Designing a minibinder against a bacterial OmpR/PhoB-type domain-containing protein

Target sequence: MAVSFFMSLENNAIKHIISEQEQYFKSFDINISHDERSDIILKETEKGLILCHSGKIVQSFNKPIKIGEIIDGFLRLKKTLLNEAAKSKALYIQNIVFSPFDMTLGMPSDMQIRLTEKERDFLLALYEAEGKTLSRSQLLQKVWEYADTVETHTLETHVYRLRQKLENIGFGKEPLVTTENGYKLVTKI

Starting binder: SKYRRIIIKIAKKILKILEKSKSAKIRRILRKAYLSLLKYVEKDEDLLFELFNMYRKADIYINDNE

A model of the two together, with the target as the first chain:
Amino acid sequence: MAVSFFMSLENNAIKHIISEQEQYFKSFDINISHDERSDIILKETEKGLILCHSGKIVQSFNKPIKIGEIIDGFLRLKKTLLNEAAKSKALYIQNIVFSPFDMTLGMPSDMQIRLTEKERDFLLALYEAEGKTLSRSQLLQKVWEYADTVETHTLETHVYRLRQKLENIGFGKEPLVTTENGYKLVTKI
Amino acid sequence: SKYRRIIIKIAKKILKILEKSKSAKIRRILRKAYLSLLKYVEKDEDLLFELFNMYRKADIYINDNE
Repeated sequence: MAVSFFMSLENNAIKHIISEQEQYFKSFDINISHDERSDIILKETEKGLILCHSGKIVQSFNKPIKIGEIIDGFLRLKKTLLNEAAKSKALYIQNIVFSPFDMTLGMPSDMQIRLTEKERDFLLALYEAEGKTLSRSQLLQKVWEYADTVETHTLETHVYRLRQKLENIGFGKEPLVTTENGYKLVTKI
Repeated sequence: SKYRRIIIKIAKKILKILEKSKSAKIRRILRKAYLSLLKYVEKDEDLLFELFNMYRKADIYINDNE
């Protein structure tokens, strides 16, 4: 899913430096819009910048502001919007119902297991990926957003724990397979 | 690999100079150089994401062009 934002900025130097990041934004499906009617607007204030969605302030940035903080703000907002768009969508991993908004896995007629936010995000990222496959680096970026506190073994530890949960579900085939460079979700029977 | 180590070393040097430079012109040139480095490695997804992460964490401010 792609999102677009409009820069409602009077300071041309700030507008220019944010525009320089366009390739970086595009790699995350975030586009700079020239349409002032955009739902997402970056506005200038006396204290810094504010990020608005549908007329509401979702994040404030007080000077001094690092470029990385602005990027993180957009990535966080995009993740929220993607989760909302998936709200009512029931997905299928083999014969098992994956409900990303409810954060559950299970047959409709059986007990469902609950997922953490990271477990939900991990499965959803794989489900939406081409070939249901992502590299280690893609997963770290999409699920953990390369947060400052992410340890080198975070993904592997997370996968181990998730596999333990998946053993309690009646999958016909192993649903989560290790590949040479990452992981694959086996969604077909 | 030696290729990966060289690219990361170049990226670190660019960011170090960029963070310490008082010249807006030099900072702008180095930001563009880093973005060009990202283009250069764009097909190496693991390396590209590492360079993105380094850039995101850098002490580079929105007033760098002022």

Nothing here was measured: all structures and outcomes are computed predictions.

Step 1 makes two swaps in the binder, K32H in helix 2 and A58D in the loop after helix 3. K32 only grazes target E20, and A58 grazes target K66. The variant is predicted to bind far worse and is dropped. It cannot be placed reliably on the target, and such faint original contacts do not explain why.

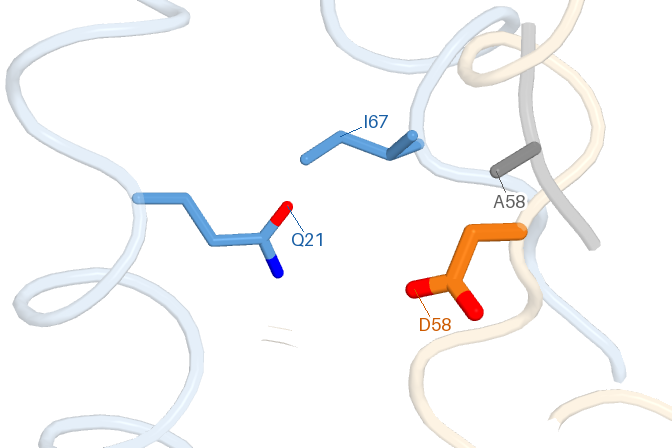
A58D is shown near target Q21 and I67, with the old side chain gray, the new one orange and target residues blue. These views use one predicted model apiece and draw its polar contacts as dashes; a bond that most other predictions lack is treated as absent in the text.

Step 2 returns to the starting design with R56P in helix 3 and E66L at the binder's end. R56 packs against target I71 and Y146, forms a salt bridge with D72, and hydrogen-bonds to the backbone of E145 and Y146. Binder E66 hydrogen-bonds to target N11. Predicted binding is far worse, with no dependable pose, so neither swap stays. Proline cannot supply arginine's polar contacts and tends to break helices, a likely cause, though E66L may contribute.

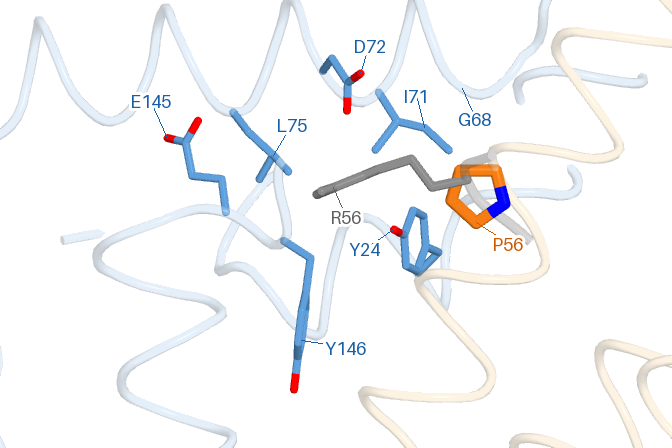
R56P is laid onto the earlier pose among target I71, D72, E145 and Y146.

Step 3 pairs R28A in helix 2 with N53L in helix 3. R28 brushes target E20, while N53 has no consistent partner. This pair is predicted to bind worse and is set aside. L53 now rests against target Y146, and A28 makes no lasting contact. Losing a positive charge near target E20 may cost more than the new packing returns.

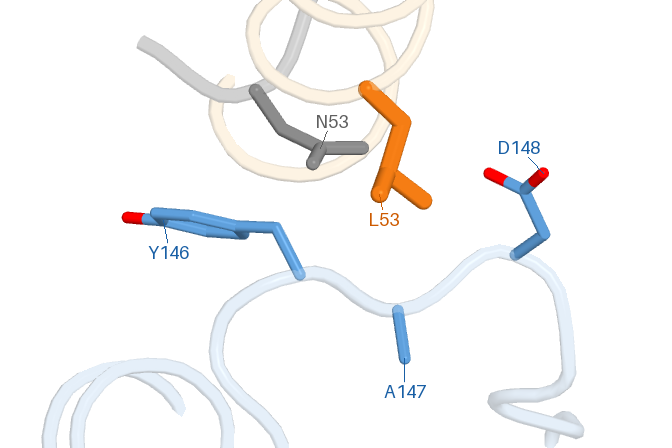
N53L is shown beside target Y146, A147 and D148.

Step 4 tries K57L in helix 3 and I60S in the loop. K57 lies against target D148, and I60 both packs with target I67 and shares a backbone hydrogen bond with it. The result is predicted to bind far worse and is discarded. No clear pose emerges, but a small, polar serine plausibly covers target I67 poorly. The effect of K57L cannot be separated out.

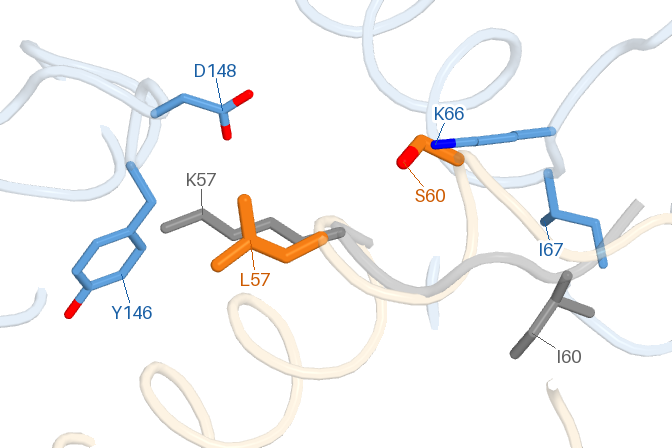
I60S and K57L are laid onto the earlier pose near target K66, I67, Y146 and D148.

Step 5 combines F49E in helix 3 with E66D. F49 leans on target Q141, and E66 has its bond to target N11. Predicted binding is about the same, and the starting design stays. E49 finds no steady partner, while D66 meets target I17. Neither original contact appears essential.

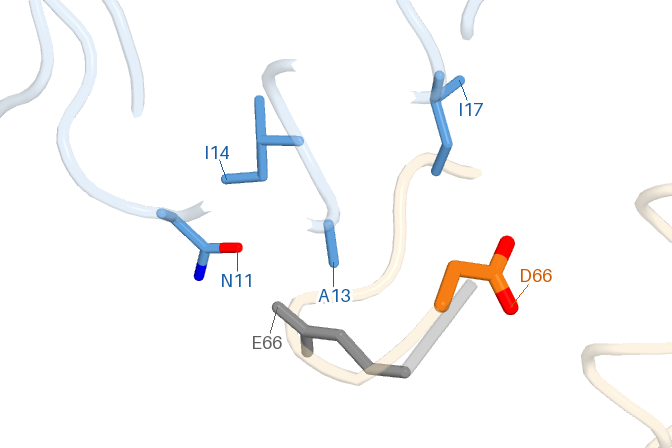
E66D is shown with target N11, A13, I14 and I17.

Step 6 shrinks two loop residues with I60V and Y61L. I60 contacts target I67, and Y61 lies across target P64, I65 and K66. The design is predicted to bind worse, so both swaps are undone. V60 still packs with target I67 but lacks the backbone bond, and L61 turns toward target I17, Q21 and I67. The smaller side chains may seat this loop less well against the target's own loop.

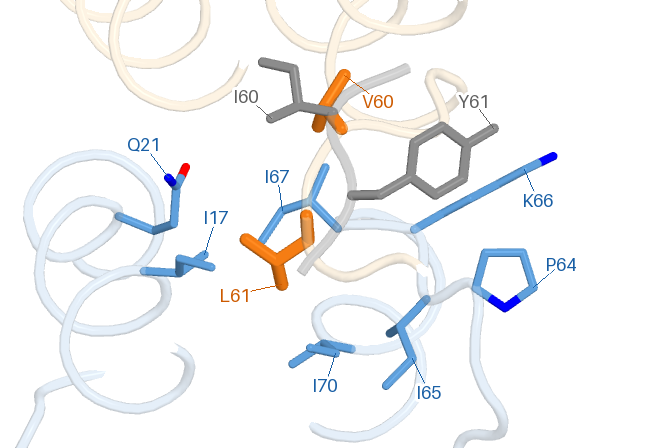
Y61L and I60V are shown with target I17, Q21 and P64 through I67.

Step 7 brings D59I and D64E to the same loop. D59 forms a salt bridge with target K66, and D64 just reaches target I17. This variant is predicted to bind better and becomes the best design so far. The binder shifts, leaving I59 in light contact with target P64 through K66 and E64 without a regular partner. Binder D46 gains a salt bridge to target R136, and binder F49 meets target L140 and V150. These gains may outweigh the loss of I60's backbone bond and some of Y61's packing, though neither swap can be credited alone.

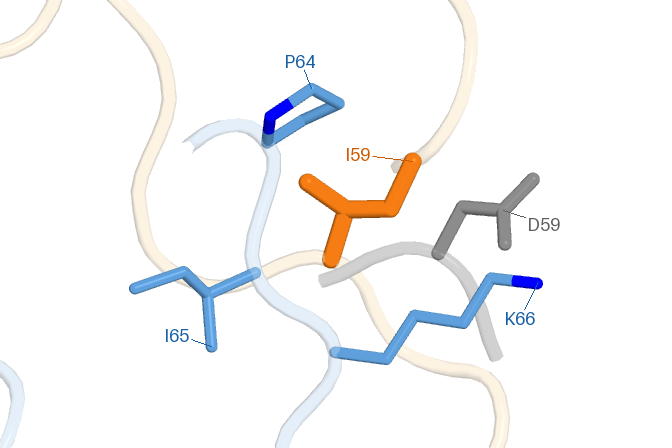
D59I is shown near target P64, I65 and K66, with the old binder laid onto the new pose.

Step 8 adds Y55K in helix 3 and I59W to that design. Y55 hydrogen-bonds to target Q21 and packs against Q21, Y24 and I67, whereas binder I59 only skims the target's loop. Binding is predicted to be far worse, and the pair is rejected. With no trustworthy pose, the cause is uncertain: lysine may be a poor substitute for the ring on this partly hydrophobic surface, or tryptophan may crowd the loop.

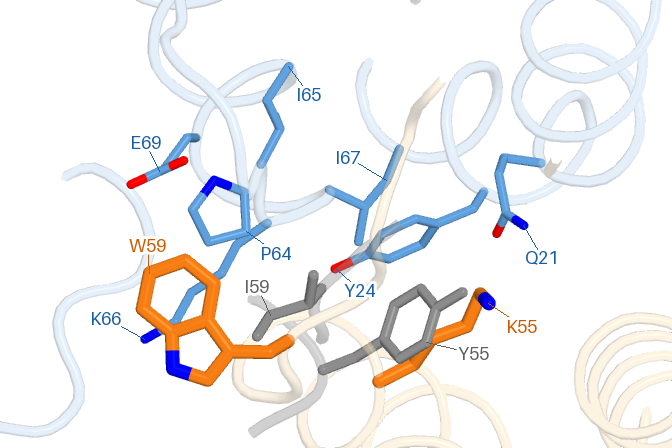
I59W and Y55K are shown with target Q21, Y24, K66 and I67.

Step 9 changes one residue in each helix: I6R, A33R and F52K. I6 and A33 have no consistent target contact. F52 packs against target Y24, S27, F28 and Q141, with a backbone hydrogen bond to Y24. The trio is predicted to bind better and is carried forward. R6 and R33 remain off the interface. K52 retains the contacts with target Y24, S27 and F28 and adds hydrogen bonds to S27, probably because lysine offers both a greasy stem and a polar tip. Binder L35 and R56 also gain contacts with target Y24, while some contacts around target I67 are lost. The two arginines may share in the benefit.

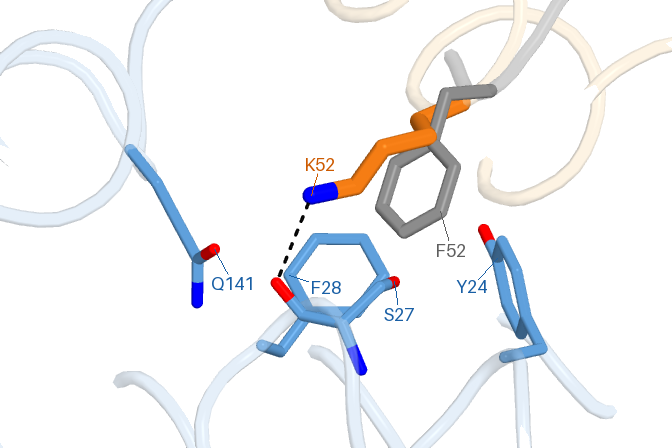
F52K is shown against target Y24, S27, F28 and Q141.

Step 10 makes K57Y and A58M where helix 3 ends. K57 now forms a salt bridge with target D148, and A58 grazes target K66. The variant is predicted to bind worse, leaving the step 9 design in place. In a shifted pose, M58 makes a backbone bond with target I67, but Y57 merely brushes target K66, and binder E45 lets go of target R136 and S137. The lost contacts may together outweigh the gains.

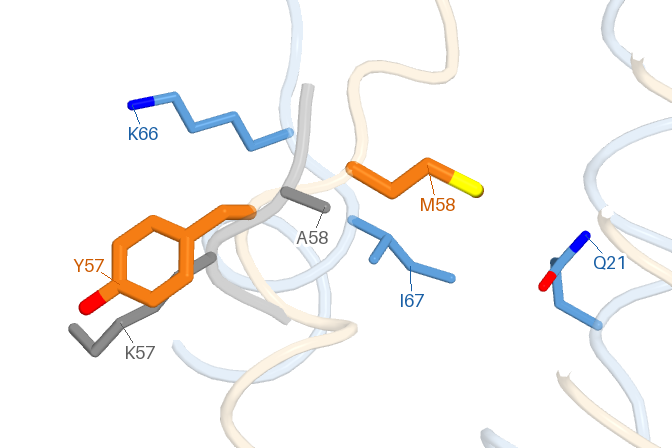
A58M and K57Y are shown near target Q21, K66 and I67, with the old binder laid onto the new pose.

Step 11 tries E45D in helix 3 with I59M. E45 packs against target R136 and S137 and hydrogen-bonds to the latter's backbone, while I59 rests on target K66. Predicted binding hardly changes, and neither swap is kept. D45 trades the hydrogen bond for a salt bridge with target R136, and M59 packs as isoleucine did, which looks like an even exchange.

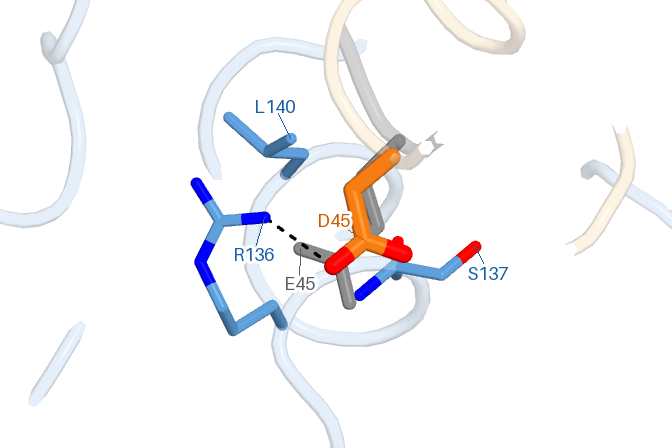
E45D is shown beside target R136, S137 and L140.

Step 12 alters neighbors in helix 3 with L48F and F49Y. L48 lightly touches target S137, and F49 sits against target L140 and V150. Together they are predicted to bind better, giving a new best design so far. F48 packs against target S27, while Y49 only grazes target S137 and binder E45 loses its hold on target R136 and S137. The larger ring at 48 may help by reaching the target's helix, but the contacts do not fully explain the gain.

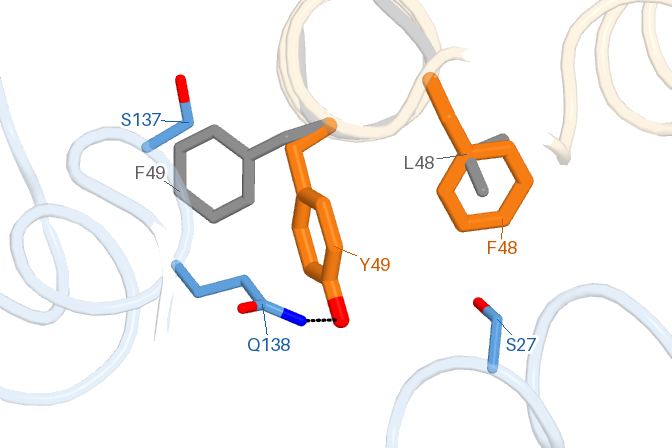
F49Y and L48F are shown with target S27, S137 and Q138, with the old binder laid onto the new pose.

Step 13 introduces I17E in binder helix 1 and E64D in the loop. Neither old residue has a steady partner on the target. The variant is predicted to bind about equally well and is not adopted. Binder E17 stays off the interface and D64 reaches target I17, suggesting that both binder positions are peripheral.

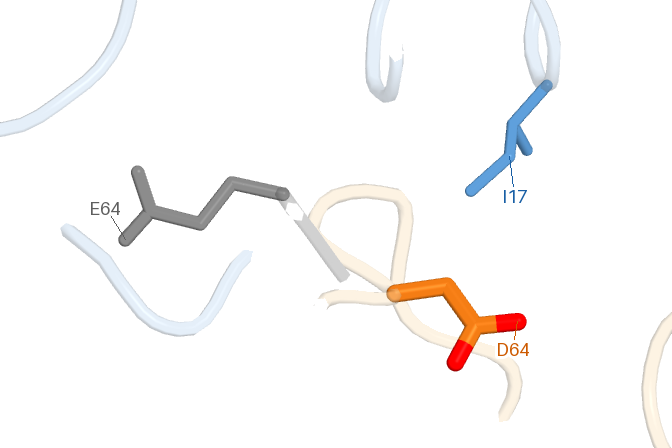
E64D is shown next to target I17, with the old binder laid onto the new pose.

Step 14 combines F48L, K57F and Y61F. F48 touches target S27, K57 now hydrogen-bonds to the backbone of target A147, and Y61 lies on target P64 and K66. Predicted binding is worse, so the step 12 design stands. The pose moves, and F61 settles among target I14, I17, I18, L49, K63 and I65. Meanwhile L48 loses contact, F57 only skims target K66, and binder L35 and R56 give up some packing. A well-buried ring apparently does not make up for losses along the helices.

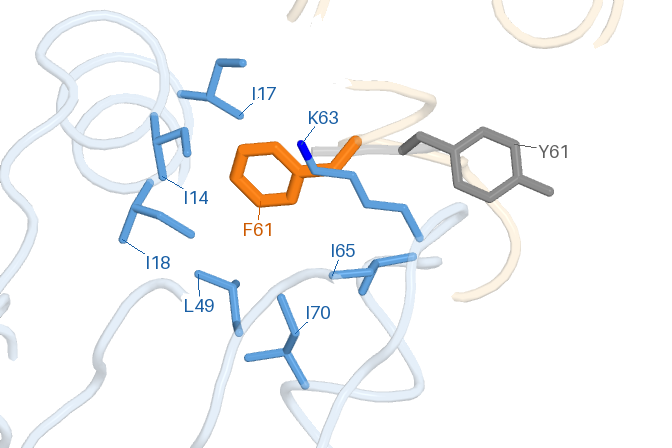
Y61F is shown among target I14, I17, I18, L49 and I65, with the old binder laid onto the new pose.

Step 15 puts D46I, Y49M and K57Y into helix 3. D46 hydrogen-bonds to target S137, Y49 grazes that same serine, and K57 bonds to target A147. The design is predicted to bind much as before, and the swaps are left out. I46 and M49 make no lasting contacts, and Y57 brushes target K66. As the pose shifts, binder F48 and R56 lose packing, perhaps offset by new hydrogen bonds from K52 to target S27 and from R56 to target G68.

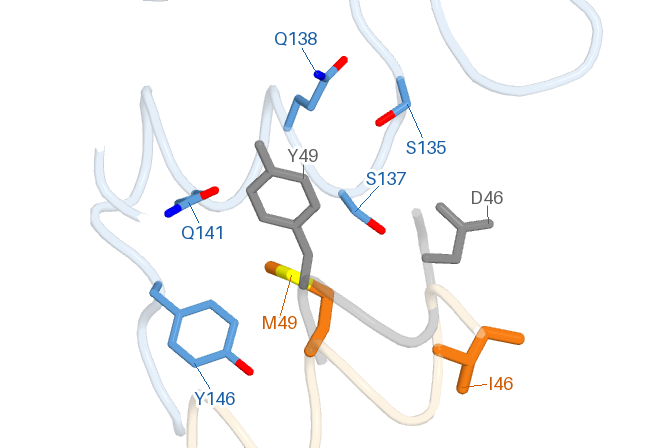
Y49M and D46I are shown near target S135, S137, Q138, Q141 and Y146.

The best design overall comes from step 12 and is predicted to bind far better than the start, with a confidently modelled interface. It carries I6R, A33R, L48F, F49Y, F52K, D59I and D64E.

Final binder: SKYRRRIIKIAKKILKILEKSKSAKIRRILRKRYLSLLKYVEKDEDLFYELKNMYRKAIIYINENE

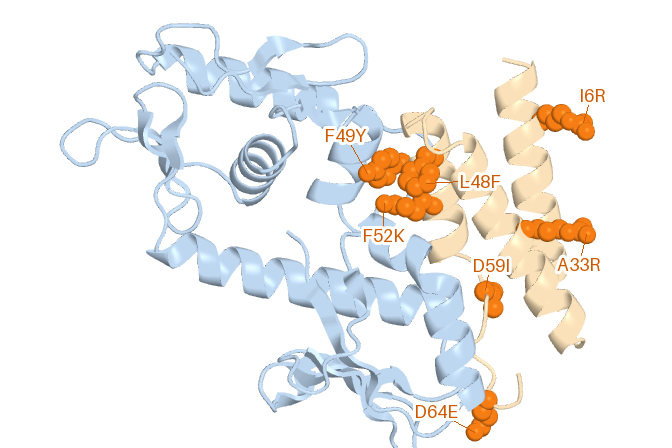
The final complex is shown with the target pale blue, the binder pale orange and the side chains that differ from the start as orange spheres.

The predictions favor a binder whose helix 3 covers target Q21, Y24, S27 and F28 with side chains that combine packing and hydrogen bonding. That means tyrosine at 55, lysine at 52 and arginine at 56, which also reaches target I71, D72 and E145, with phenylalanine at 48 extending the packing. From helix 2, leucines at 35 and 38 cover target Y24, and R31 pairs with target E20. In the loop, the predictions favor a hydrophobic residue at 59, tyrosine at 61, and isoleucines at 60 and 62, whose backbones bond to target I67 and I65.

Binder positions 45, 46, 49 and 64 appear more forgiving, and the evidence at 57 is mixed. Because the swaps always come in groups, individual warnings are inferences, but the predictions argue against proline at 56, lysine at 55, smaller residues at 60, replacing A58 or Y61, and gaining loop contacts at the expense of the helices.